# Fitting a minibinder to a Chloroflexota four-helix bundle

The surface this binder covers is built from helices, with aromatic and aliphatic side chains lying beside charged ones. It belongs to a four-helix bundle protein from unclassified Chloroflexota, and the sequence here may be one domain of that protein.

Target: MATAPRNIQERTFEFGVRVIRLVDRLPRTNAGNMIGQQLIRAGTSVGANMQEADAAESKKDFIHKTGIALKEAKESYYWLRLVDATLLPNDAEVKALMQEARELSLSLGAIKSRASKSRLVRRNSVSS

Starting 88-residue minibinder: PADDEREELRSLARRVQEKMEKRRARIRSSGNLGPSERFDLLFELDAKKDVFVRIVLLLNSSDPNEDSLAFVRRILDVMLDELDDDDD

A model of the two together, with the target as the first chain:
Amino acid sequence: MATAPRNIQERTFEFGVRVIRLVDRLPRTNAGNMIGQQLIRAGTSVGANMQEADAAESKKDFIHKTGIALKEAKESYYWLRLVDATLLPNDAEVKALMQEARELSLSLGAIKSRASKSRLVRRNSVSS
Amino acid sequence: PADDEREELRSLARRVQEKMEKRRARIRSSGNLGPSERFDLLFELDAKKDVFVRIVLLLNSSDPNEDSLAFVRRILDVMLDELDDDDD
């Protein structure tokens, strides 16, 4: 939906879908196959970990899963840069996915940071 | 011959790692960077480091083949070129 906001779980899922579609277009060379495997793993793991974060039963688990998703978004960014530099130069979707990976990293970092701050308040008030 | 190529690639990987570490130190110590600029620069290095680790694992595997070593060299060359372009 062009005017409706997407939640982070939908956004990270769609990132994985777009990564899969991109990898299907890579050259069937040694580099294309090897980069493609890594990019699919990293790109789909972003959404998988954010689904796990949504289902988390503790804040600690939520922070952990969000942190993994953040790392996978950063890794995806660099594999996409390698695709841009070598396998599919000047491809518009590669560049769009690079930008999306960067924006996802910003969003996931902010989500993780906000969750970390609220934990300190709750821990102190429990008193055991 | 194959051992010589692997040692040459290990030397290249060591250079890439050293340049990334020096670049990270410069970014962290710079007084002229705003928070957004520092984040962007560290983001680039973190992303590169994650891929670099996977490349080193391929290089040090117990039985790398010719295709794997060619891939390793190609990626390390790209990383080194990027780091050299960013040096002041």

The binder's second helix runs across target Y77, Y78 and W79 and the charges around them. Its third helix reaches target N30, A31, M34, I35, R81 and L82. Each step makes one or more substitutions in the working design, the best so far. All structures and binding outcomes here come from a model, and none has been measured.

## Step 1: K48D

K48D, in the second helix, comes out far behind in the prediction. The original lysine rests against target Y78, and with aspartate the model cannot place the binder reliably. A short, negatively charged side chain probably makes a poor cover for that ring.

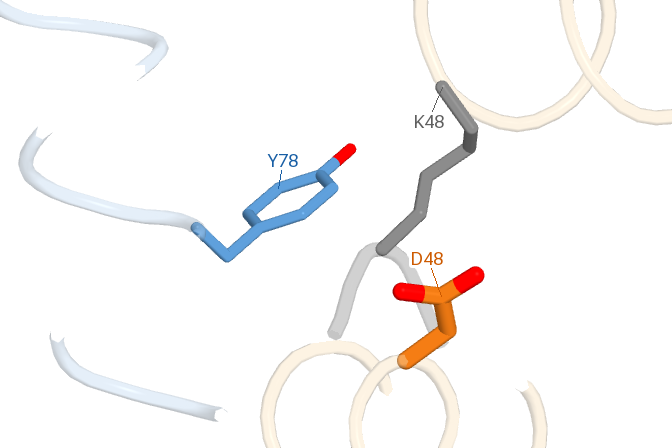
K48D beside target Y78, with the old side chain in gray, the new one in orange and the target in blue. Here and below, any dashes link polar atoms that lie close in one sampled model; a bond that most other predictions lack is treated as absent in the text.

## Step 2: F71Y

F71Y, in the third helix, is expected to hurt. Either ring sits against target A31, M34 and I35, while the hydrogen bonding between binder D67 and target N30 rearranges. The added hydroxyl may be hard to accommodate on this nonpolar patch.

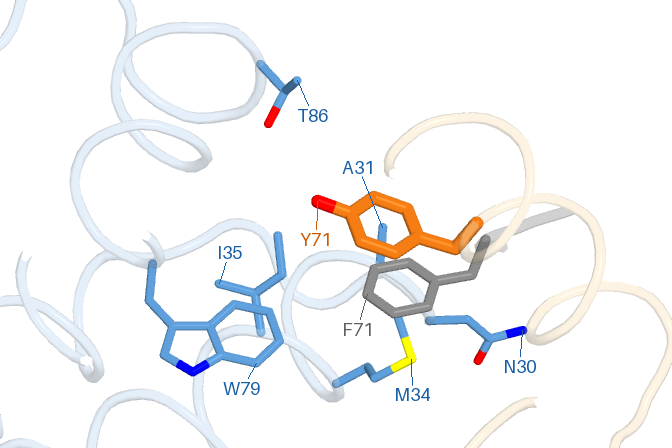
F71Y with target N30, A31, M34, I35, W79 and T86.

## Step 3: M79D

With M79D in the third helix, the design is far less likely to bind, by the model. Methionine lies against target Y78, whereas the variant has no dependable placement. As in step 1, trading a long side chain for a carboxylate beside this ring seems costly.

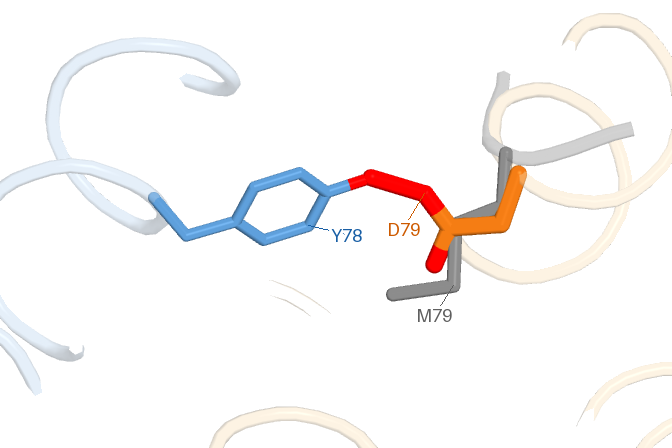
M79D next to target Y78.

## Step 4: F39I, F43M and K48D

Together, the second-helix substitutions F39I, F43M and K48D are computed to be strongly unfavorable. Beforehand, binder F39 touches target L106, binder F43 nestles among target K74, Y77, R102 and S105, and binder K48 meets target Y78. Afterward, the model finds no convincing complex. K48D does that alone, so this step says little about the other two.

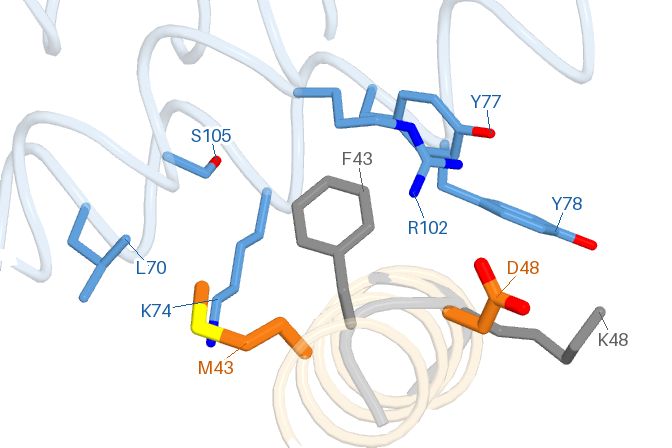
F43M and K48D laid onto the earlier design's pose, with target L70, K74, Y77, Y78, R102 and S105.

## Step 5: I75A

I75A makes a much poorer predicted binder. This third-helix position still touches target L82, but the binder shifts. Its F39 moves from target L106 to K112, its F43 leaves target K74 for G67 and K71, and its D40 loses a salt bridge to target R102. Isoleucine's bulk may help hold the whole interface in register.

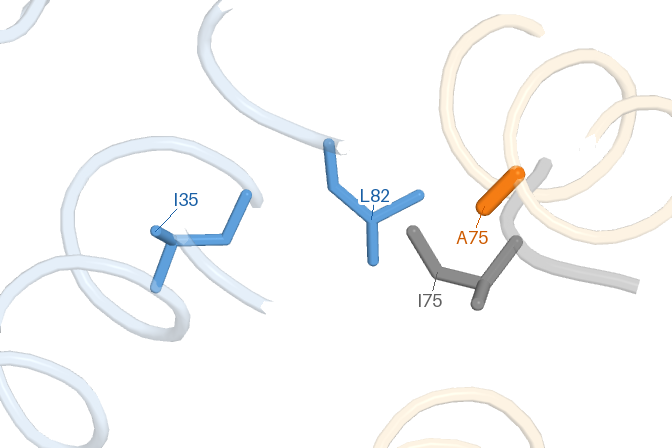
I75A with target I35 and L82.

## Step 6: L58M

L58M comes out ahead in the prediction. Leucine at this second-helix position contacts target M34, while methionine lies against target Q38. Its unbranched, flexible side chain may follow the surface more comfortably. L58M enters the working design.

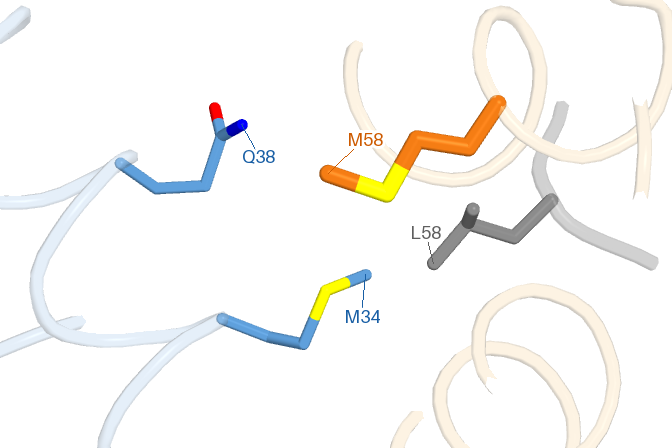
L58M with target M34 and Q38.

## Step 7: F39G, K48I and F71V

The combination of F39G, K48I and F71V is expected to hurt. Glycine gives up the contact with target L106, and isoleucine stays against target Y78. Valine keeps target A31 and M34 and adds N30, but misses I35 and W79, which phenylalanine reaches in the working design. Lost nonpolar coverage is a plausible cause, though no single substitution can be blamed.

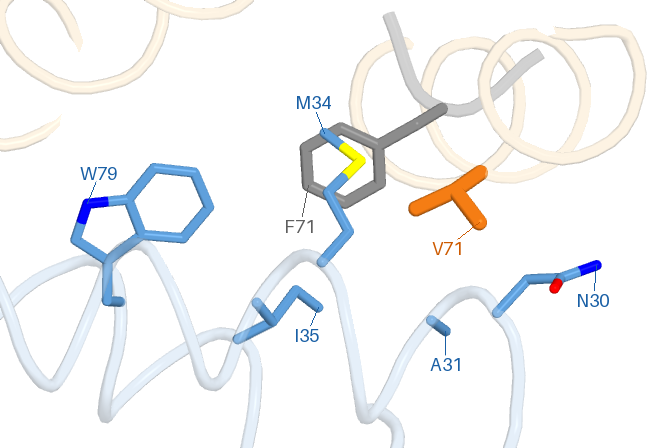
F71V with target N30, A31, M34, I35 and W79.

## Step 8: D40Y, D46E and E82D

D40Y, D46E and E82D leave the design far behind in the prediction. On the second helix, tyrosine replaces the salt bridge to target R102 with a hydrogen bond and packing, and binder E46 loses the bridge to target K74. On the third, the shorter D82 still pairs with target R81 but drops the hydrogen bond to target Y78. Any of these losses could matter, and the last two show that keeping a charge need not keep a contact.

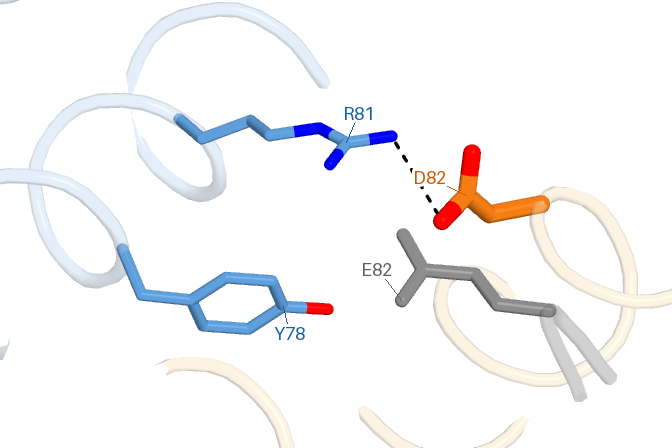
E82D with target Y78 and R81.

## Step 9: K48I

On its own, K48I is computed to be strongly unfavorable. Isoleucine maintains contact with target Y78 and removes a positive charge near target R81, which sounds harmless. Its branching close to the backbone may fit poorly, but the contacts explain neither the loss nor why step 7, which includes K48I, suffers less.

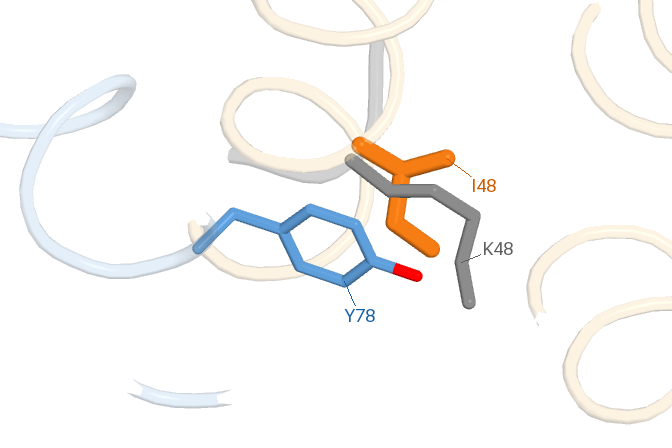
K48I against target Y78.

## Step 10: K48F, R54K and V78I

K48F, R54K and V78I together give a better predicted binder. Phenylalanine meets target Y78 without lysine's charge near target R81. Binder K54, on the second helix, keeps the salt bridge to target E75 and now leans on that residue instead of target Q38. On the third helix, isoleucine settles against target L82, which valine only grazes. Binder D50 also gains a salt bridge to target K71.

A flat ring may suit target Y78 in a way that aspartate and isoleucine do not, but the credit belongs to the group. All three substitutions are carried forward.

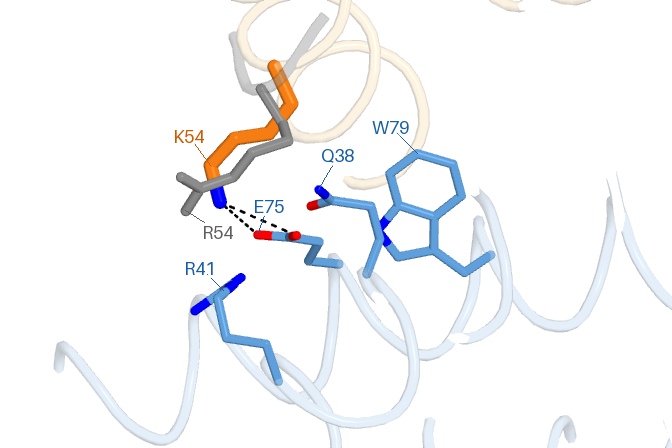
R54K with target Q38, R41, E75 and W79.

## Step 11: D67N

D67N, in the third helix, comes out about level in the prediction. Both residues touch target N30 and make a backbone hydrogen bond with it, suggesting that the charge is dispensable. The working design keeps D67.

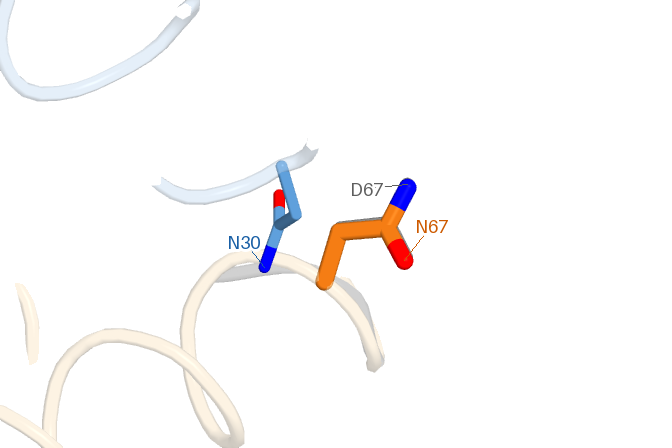
D67N beside target N30.

## Step 12: D67P

D67P is expected to hurt badly. The packing and backbone hydrogen bond with target N30 disappear, leaving this position without a lasting partner. Proline lacks an amide hydrogen and constrains the backbone, which could explain why it differs so much from asparagine.

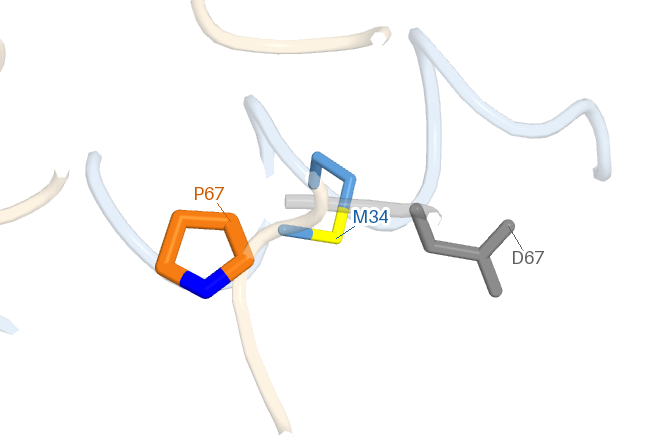
D67P with target M34, the old binder laid onto the new pose.

## Step 13: D40E, E44I and D67R

A design carrying D40E, E44I and D67R is much less likely to bind, by the model. In the working design, binder D40 pairs with target R102, and binder D67 meets target N30. Binder E44 hydrogen-bonds to target Y77 and forms salt bridges with R81 and R102. The variant's placement is too uncertain to read contacts from. Isoleucine cannot supply glutamate's polar links, making E44I a suspect, but it is not tested alone.

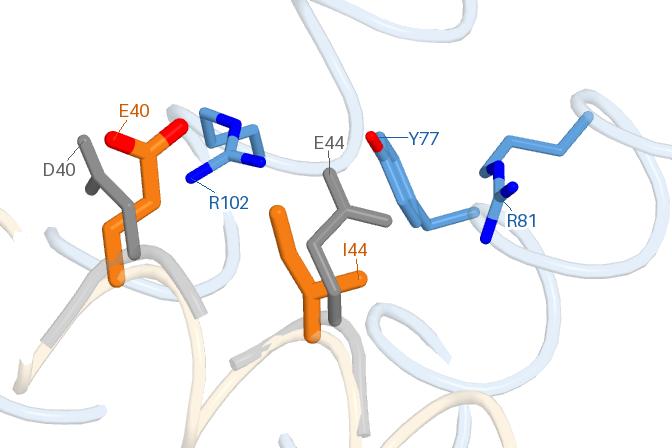
E44I and D40E laid onto the earlier design's pose, with target Y77, R81 and R102.

## Step 14: D50A

D50A, in the second helix, is computed to be favorable. Alanine gives up the salt bridge to target K71 but still touches target E75, and binder D46 gains packing against target K74. Removing a negative charge beside target E75 may be worth more than the lost bridge. D50A joins the working design.

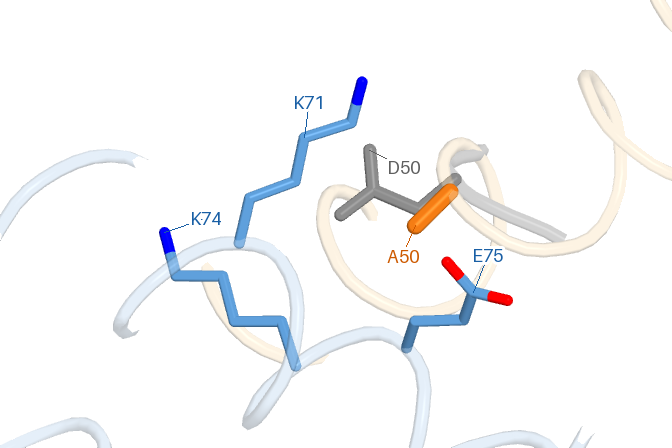
D50A with target K71, K74 and E75.

## Step 15: I78T

I78T yields a poorer predicted binder. Threonine only skims target L82, where isoleucine sits firmly. Binder I75 also loses that leucine, and binder M58 loses target Q38. A smaller, more polar side chain appears less suited to this hydrophobic spot.

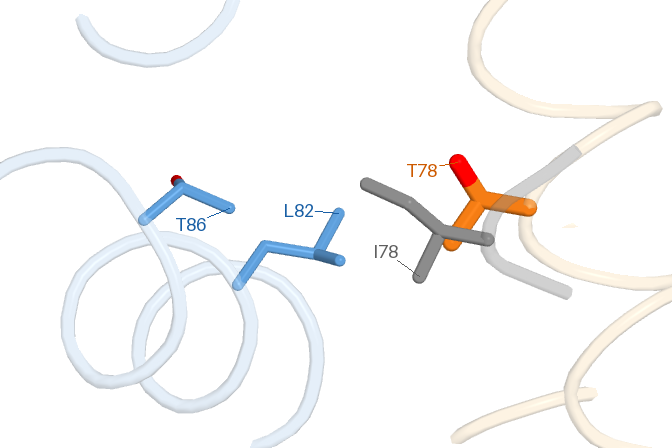
I78T with target L82 and T86.

## Step 16: F43R

F43R falls far behind in the prediction. Phenylalanine fits among target K74, Y77, R102 and S105, whereas arginine lies against target L70 and K74, near the like charge of K112. The binder shifts, making new contacts with target M34, Q38 and W79 while its F39, D40 and E44 lose interactions. A positive side chain is probably unwelcome in a site already lined with positive charge.

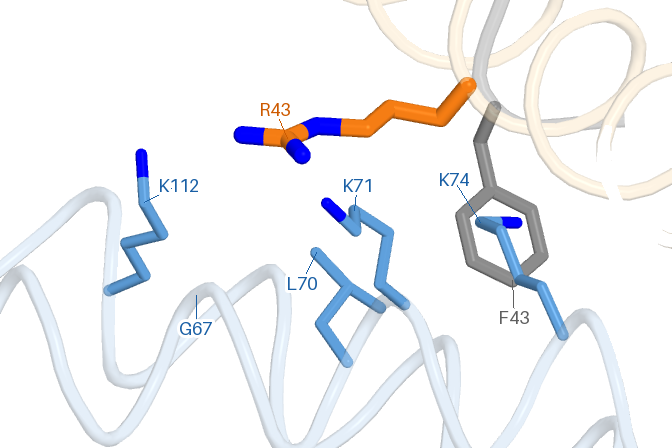
F43R with target G67, L70, K71, K74 and K112, the old binder laid onto the new pose.

## Step 17: M79F

M79F is computed to be unfavorable. Both side chains contact target Y78, and binder A47 now reaches it too, but binder I75 loses target L82. The rigid ring may disturb neighboring packing that flexible methionine allows, so M79 stays.

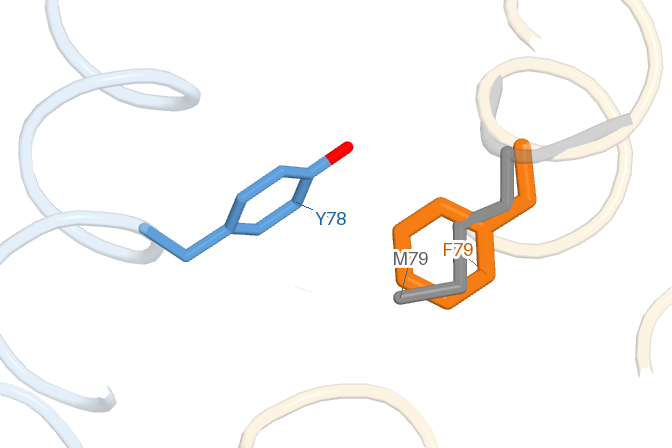
M79F beside target Y78.

## The final design: K48F, A50, K54, M58 and I78

The best design is the one from step 14, carrying K48F, D50A, R54K, L58M and V78I. It comes out far ahead of the start in the prediction, and the model is confident of its interface.

Final sequence: PADDEREELRSLARRVQEKMEKRRARIRSSGNLGPSERFDLLFELDAFKAVFVKIVLMLNSSDPNEDSLAFVRRILDIMLDELDDDDD

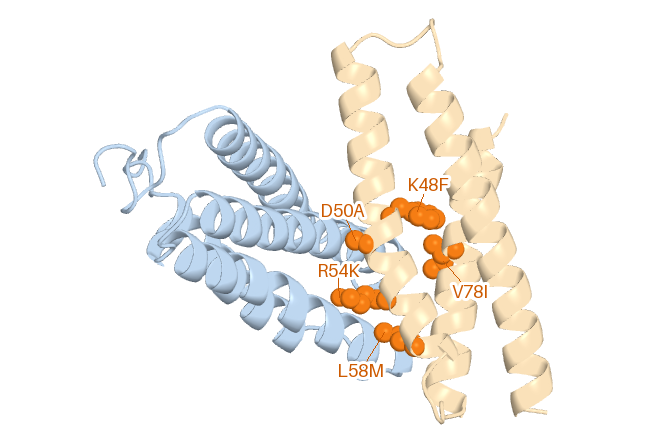
The final complex, with the target in pale blue, the binder in pale orange and side chains that differ from the start as orange spheres.

## What this target wants from a binder

The predictions favor a nonpolar center with closely matched shapes. Binder F48, V51 and M79 cover target Y78, with flexible methionine preferred at 79 and the ring at 48 supported only as part of a group. Target L82 favors bulky aliphatic partners at binder positions 75 and 78. Phenylalanine suits binder positions 43 and 71, and methionine suits 58.

Around that center, the favored design sets acidic D40, E44, D46 and E82 against the target's basic K74, R81 and R102, although those acids are only changed in combinations. Facing target E75, it has a positive residue at 54 and a small neutral one at 50.

The model disfavors aspartate at binder positions 48 and 79, isoleucine at 48, arginine at 43, proline at 67, tyrosine at 71 and smaller side chains at 75 or 78. Neither added hydrophobicity nor a salt bridge guarantees better predicted binding, since each has to suit its neighbors.